# A nanobody interface on a Helicobacter DeoR C-terminal sensor domain-containing protein

The binder covers a surface of loops and adjoining strands on the DeoR C-terminal sensor domain-containing protein from Helicobacter, where aromatic and aliphatic side chains mix with polar and charged ones. All structures and binding effects described here are computed, not measured.

Target sequence: MIILNHSLLETLEIKLINTKEELENTLPSDFLVIGSLELAKFAKLQGIDYAFLGDGVTKALMASSLGAKYLLCKKLVFAKQMQKIAENYLLDMKIISIIHDEKEIEEIATDGIDGVIFWNN

Starting nanobody: QVQLVESGGGLVQPGGSLRLSCAASRSLSRFYLVGWYRQAPGKERESVASHTFRGDTYYADSVKGRFTISRDNAKNTVYLQMNSLKPEDTAVYYCTTFSFMLLEYSWGQGTQVTVSS

Folding the sequences together gives this model.
Amino acid sequence: MIILNHSLLETLEIKLINTKEELENTLPSDFLVIGSLELAKFAKLQGIDYAFLGDGVTKALMASSLGAKYLLCKKLVFAKQMQKIAENYLLDMKIISIIHDEKEIEEIATDGIDGVIFWNN
Amino acid sequence: QVQLVESGGGLVQPGGSLRLSCAASRSLSRFYLVGWYRQAPGKERESVASHTFRGDTYYADSVKGRFTISRDNAKNTVYLQMNSLKPEDTAVYYCTTFSFMLLEYSWGQGTQVTVSS
């Protein structure tokens, strides 16, 4: 299981990117989060790795085709749905549930989700 | 995925020099670090030199003052200048990149360096 942004492991500089200019000014040490397919396409063309923040299956599949490394899911129901799809199609994109408390990890791990990220967005 | 192709290895006498090159298929400016590892027969792979995106360099104690890492981001190429070569420098040399997003190293196929009298 992937565990991201936990204080005992490694903290991340999470950057939610809303414009092409913001994306161009990021550092290789930043953890990049993109919520639009237009920016995802731009990031792919620039060779920039990113996490996609999404809430719909079609958008998430398109982000996978645009080279997203992670799908960040706000809701466990969506993460479970996408995890099944990712395994059926052997997607390289990892399914990551957004969590706020370590107590959430056991249920998410039991559901076979690829990982979690501690993030108060 | 980044593709890394090393070149410049070969057979050289003790005290000689070699320059290794590594061509990358993607921009090196987007990686947290680029560097060189080596693996001698019967030994574990070890870090030789690295160069971070901030410009910091690391060298293993065994190569300090003899080896120099450099990069050319415009050419997507990393170099290792190896001077005053010793038989203990004999190894397969691997170019590597580290992606912070993935927490992963990517590796080339390696180039053989043999230092022998």

Numbering is sequential along each chain and follows no antibody scheme.

## The CDRs across the target's loops and strands

Swapping in phenylalanine in place of both Arg54 and Leu102, and tyrosine in place of Leu103, is predicted to leave the nanobody a far weaker binder. Leu102 originally rests against target Lys69, while the other two only graze the surface. The variant has no reliable modelled pose, so its contacts are unknown.

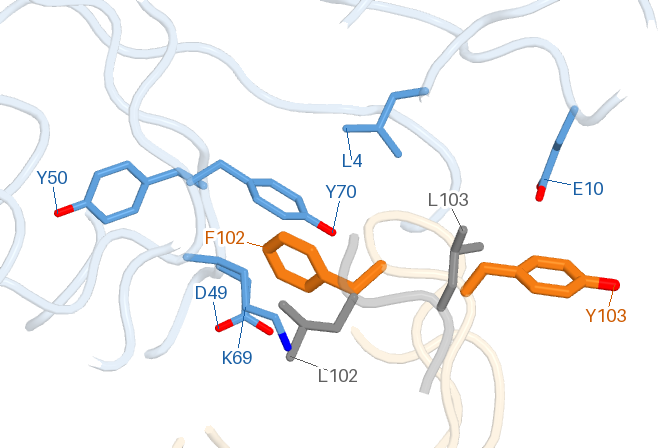
Phenylalanine at binder position 102 and tyrosine at 103 (orange, with old side chains gray) near target Glu10, Lys69 and Tyr70 (blue). Dashes in these pictures mark polar contacts in a single prediction; the text counts only contacts that most of the models share.

Between the starting design and a variant with isoleucine in place of binder Ser29 and proline in place of Arg30, the better predicted binder is by far the starting design. Arg30 hydrogen-bonds to target Thr26 and lies against target Ile48. Proline cannot donate such bonds and may also distort CDR1.

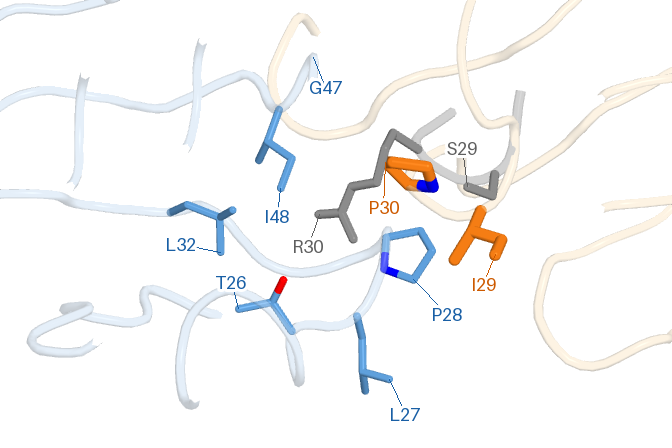
Isoleucine at binder position 29 and proline at 30 near target Thr26, Pro28 and Ile48.

The predicted effect on binding of isoleucine in place of Phe53 and valine in place of Met101 is strongly negative. Binder Phe53 covers target Pro28 and Ser29, and Met101 nestles among target Phe31, Asp49, Tyr50, Ala51 and Tyr70. Shorter, branched side chains may fill these sites poorly.

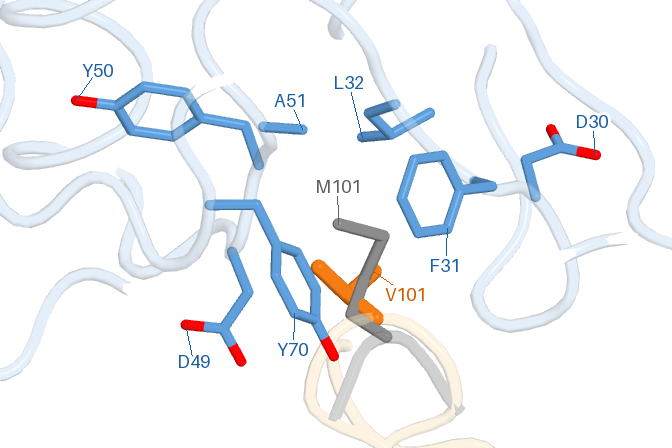
Valine at binder position 101, overlaid on the earlier pose, near target Phe31, Tyr50 and Tyr70.

Introducing tyrosine in place of binder Ser29 and valine in place of Arg30 is expected to give a much weaker binder. Valine might offer target Ile48 a nonpolar surface, but its side chain cannot hydrogen-bond to target Thr26.

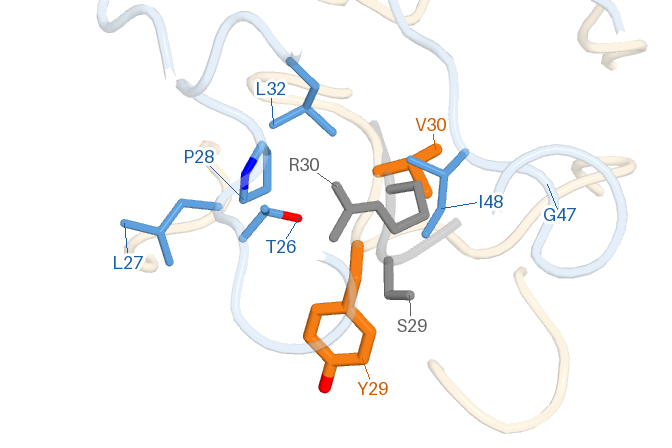
Tyrosine at binder position 29 and valine at 30 near target Thr26, Pro28 and Ile48.

Of the starting design and a variant with leucine in place of Arg26, tyrosine in place of Phe53 and glutamate in place of Ser99, the former is predicted to bind far better. Leucine forfeits Arg26's salt bridge to target Asp49, and glutamate may be repelled by that same aspartate.

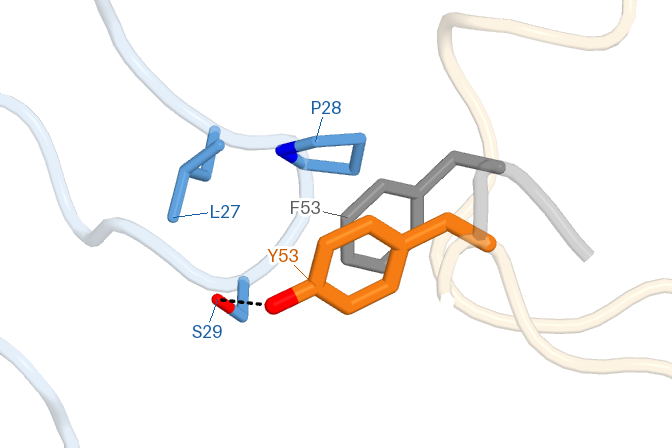
Tyrosine at binder position 53 near target Leu27, Pro28 and Ser29.

The computed effect of isoleucine in place of Arg30 and tyrosine in place of binder Phe31 is sharply negative. That phenylalanine only brushes target Pro28, so losing arginine's hydrogen bonds is a plausible cause, though the substitutions are not separated.

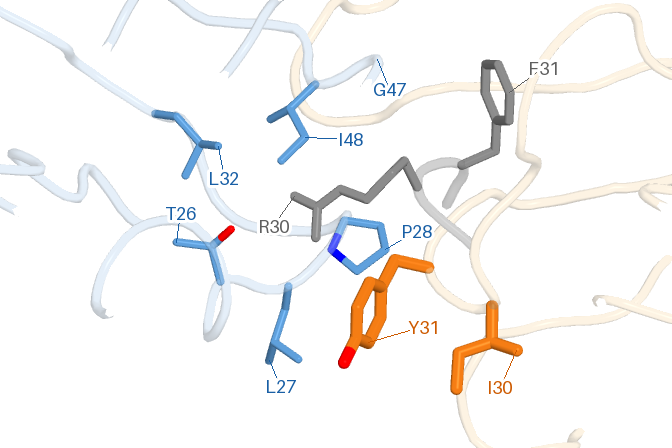
Isoleucine at binder position 30 and tyrosine at 31, overlaid on the earlier pose, near target Thr26 and Pro28.

With histidine in place of binder Phe31 and proline in place of Ser99, the nanobody is predicted to bind far more weakly. The original residues only skim target Pro28 and Asp49, respectively, so contacts do not explain the loss. Proline may reshape CDR3.

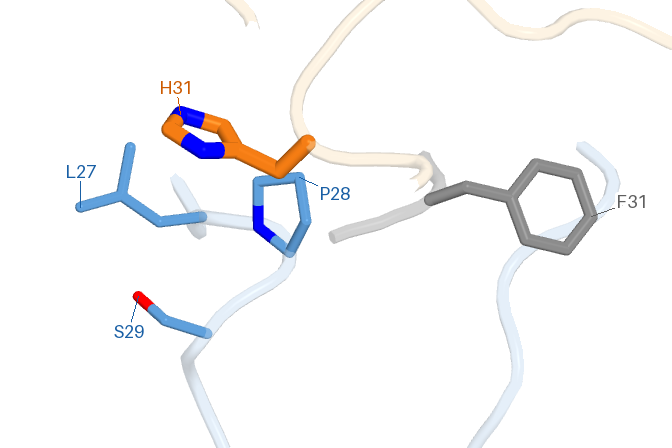
Histidine at binder position 31, overlaid on the earlier pose, near target Pro28 and Ser29.

Between the starting design and a variant with aspartate in place of Arg30 and isoleucine in place of both Phe53 and Met101, the prediction heavily favors the starting design. Each CDR loses a contacting side chain, probably disturbing the hold around target Thr26, Pro28 and Tyr70 together.

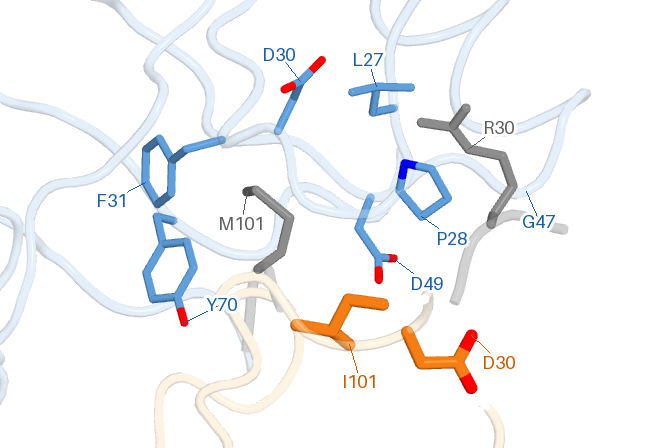
Aspartate at binder position 30 and isoleucine at 101 near target Pro28, Phe31 and Tyr70.

The modelled effect of serine in place of Arg30, glutamine in place of Arg54 and alanine in place of Ser99 is strongly negative. Of these binder residues, only Arg30 makes substantial contact, and serine is probably too short to span target Thr26 and Ile48.

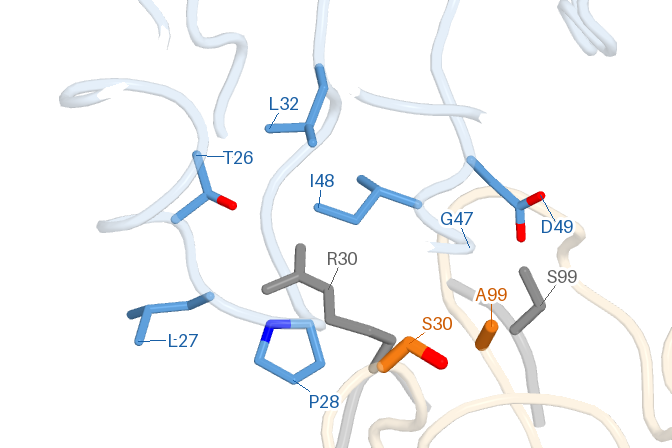
Serine at binder position 30 and alanine at 99 near target Thr26, Ile48 and Asp49.

## CDR3 and the surface around target Glu10 and Tyr70

Putting lysine in place of Phe53 and isoleucine in place of Phe100 is predicted to leave a far weaker binder. The Phe53 ring meets target Pro28 and Ser29, and the Phe100 ring meets target Glu10, Leu12 and Ser29. Either loss could be responsible.

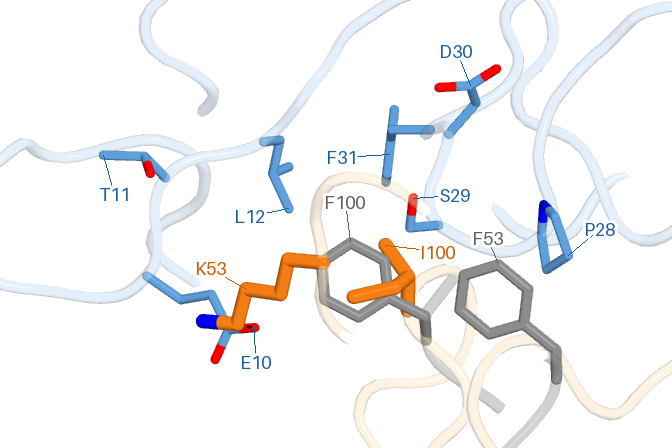
Lysine at binder position 53 and isoleucine at 100 near target Glu10, Pro28 and Ser29.

Of the starting design and a variant with lysine in place of Phe100, proline in place of Leu102 and isoleucine in place of Leu103, the better predicted binder is the variant. Lys100 gives up target Leu12 but stays against target Ser29 and forms a salt bridge with target Glu10. Pro102 contacts target Asp49 and Tyr70 as well as Lys69. A backbone hydrogen bond to target Tyr70 passes from Met101 to Ile103, while Arg30 loses its bond to the backbone of target Thr26. Charge pairing and broader packing plausibly outweigh the losses, and all three substitutions are carried forward.

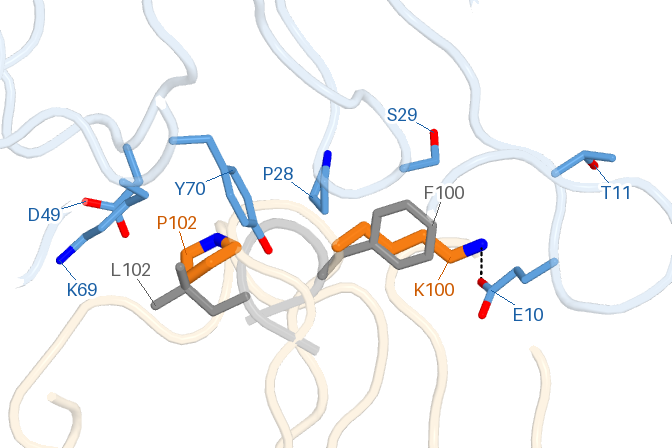
Lysine at binder position 100 and proline at 102 near target Glu10, Asp49, Lys69 and Tyr70.

The predicted effect of tryptophan in place of Phe98 and proline in place of Ile103 is about neutral. Tryptophan finds no stable contact, and proline, which lacks an amide hydrogen, loses the bond to target Tyr70. Binder Met101 and Pro102 also leave target Asp49. In possible compensation, Arg30 regains its bond to the backbone of target Thr26, and Phe53 reaches target Leu27. Neither substitution is kept.

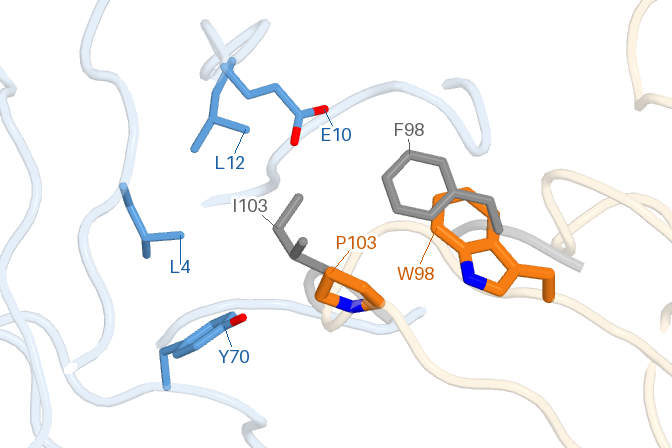
Tryptophan at binder position 98 and proline at 103 near target Glu10 and Tyr70.

Swapping in isoleucine in place of Thr57 and glycine in place of Pro102 is expected to weaken binding greatly. Binder Thr57 has no persistent target contact, which points toward glycine: it removes the ring lying against target Asp49, Lys69 and Tyr70 and may loosen CDR3.

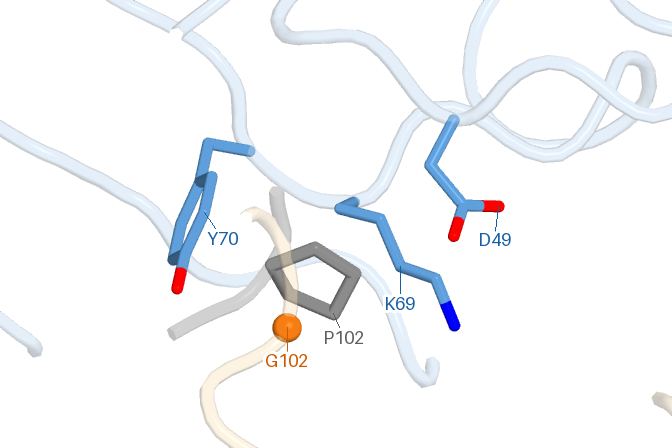
Glycine at binder position 102 near target Asp49, Lys69 and Tyr70.

## The target loops bearing Pro28 and Glu10

Between the best design so far and a variant with leucine in place of binder Phe31 and threonine in place of Tyr32, the former is predicted to bind far better. Tyr32 leans on target Ser29, which the smaller threonine may not reach.

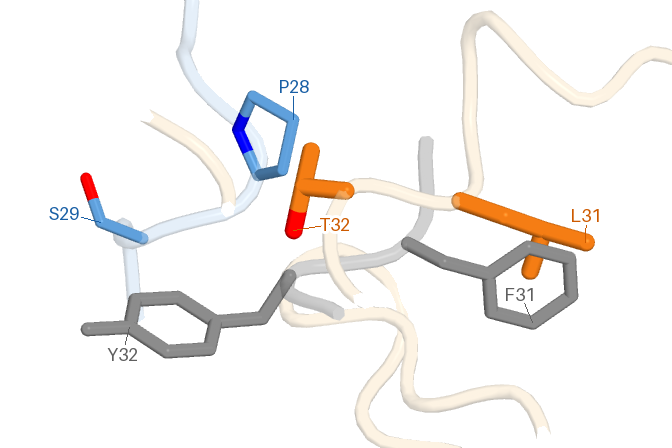
Leucine at binder position 31 and threonine at 32, overlaid on the earlier pose, near target Pro28 and Ser29.

The computed effect of serine in place of Arg30 and tyrosine in place of Phe53 is strongly negative. Here binder Arg30 simply lies against target Ile48. Serine may lose that packing, or tyrosine's hydroxyl may fit poorly beside target Pro28 and Ser29.

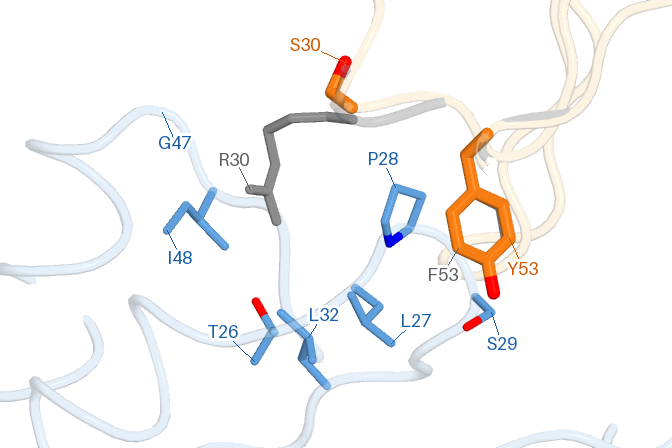
Serine at binder position 30 and tyrosine at 53, overlaid on the earlier pose, near target Pro28, Ser29 and Ile48.

Introducing leucine in place of binder Phe31 and tyrosine in place of Phe98 is predicted to give a stronger binder. Tyr98 hydrogen-bonds to target Glu10, which phenylalanine only grazes, while position 31 remains peripheral to target Pro28. The added hydroxyl is the likelier source of the gain, and both substitutions are carried forward. Tolerance of leucine here also suggests that threonine at 32 accounts for the earlier loss.

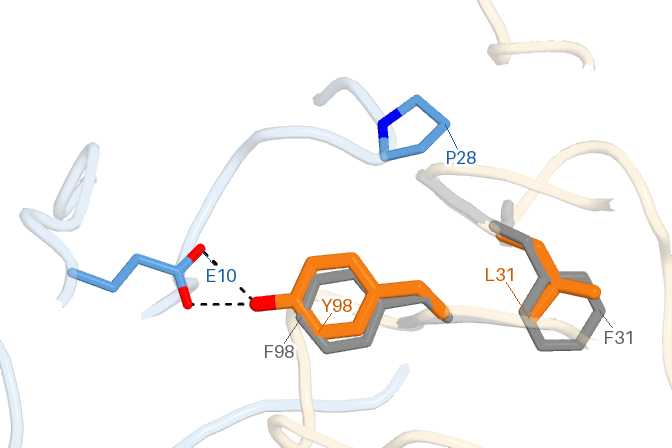
Leucine at binder position 31 and tyrosine at 98 with target Pro28 and Glu10.

Of the best design so far and a variant with lysine in place of binder Ser29 and valine in place of Leu31, neither is predicted to bind appreciably better. Both positions hardly meet target Pro28, before or after, and the substitutions are not kept.

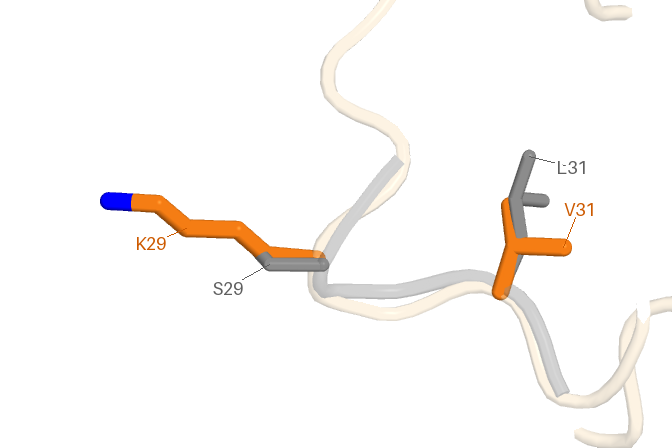
Lysine at binder position 29 and valine at 31, with no target residue close enough to draw.

The modelled effect of phenylalanine in place of Tyr32 and leucine in place of Phe53 is sharply negative. Both original binder residues sit against target Ser29, and Phe53 also covers target Pro28. The missing hydroxyl, the missing ring or both may matter.

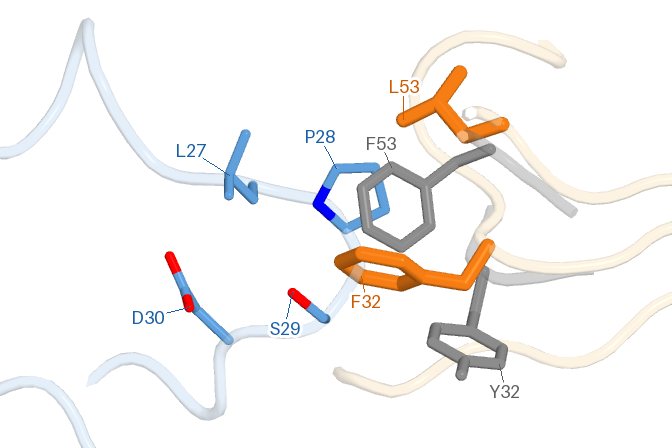
Phenylalanine at binder position 32 and leucine at 53, overlaid on the earlier pose, near target Pro28 and Ser29.

## The interface as a whole

The best design overall carries Leu31, Tyr98, Lys100, Pro102 and Ile103. It is predicted to bind far better than the starting design, with moderate confidence in its modelled interface.

Final nanobody: QVQLVESGGGLVQPGGSLRLSCAASRSLSRLYLVGWYRQAPGKERESVASHTFRGDTYYADSVKGRFTISRDNAKNTVYLQMNSLKPEDTAVYYCTTYSKMPIEYSWGQGTQVTVSS

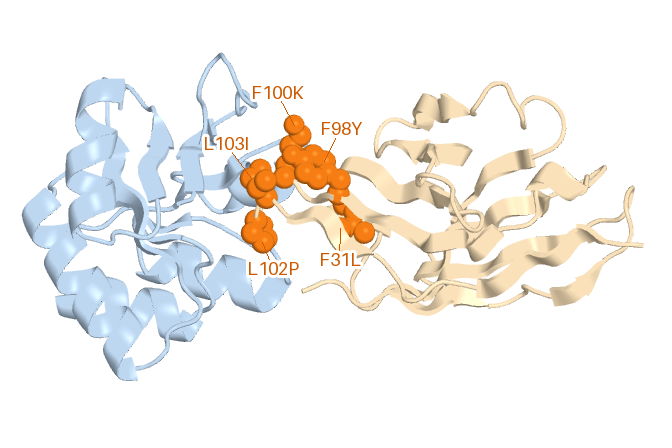
The final complex, with the target pale blue, the binder pale orange and side chains that differ from the start as orange spheres.

Every variant combines substitutions, so individual roles remain inferences. In CDR3, the predictions favor a hydrogen-bond donor at 98 and a positive charge at 100, both facing target Glu10. They also favor flexible, nonpolar methionine at 101 among target Phe31, Tyr50 and Tyr70, followed by proline at 102. Elsewhere, they favor binder Arg26 paired with target Asp49, and aromatic Tyr32 and Phe53 against the target's Pro28–Ser29 loop. Binder positions 29, 31 and 103 tolerate some variation.

The predictions disfavor variants with β-branched residues at 101, glycine at 102, or replacements of binder Tyr32 or Phe53, even conservative ones. Variants replacing binder Arg30 or Ser99 also fare poorly, so both appear worth retaining, although neither is among the final design's main contacts.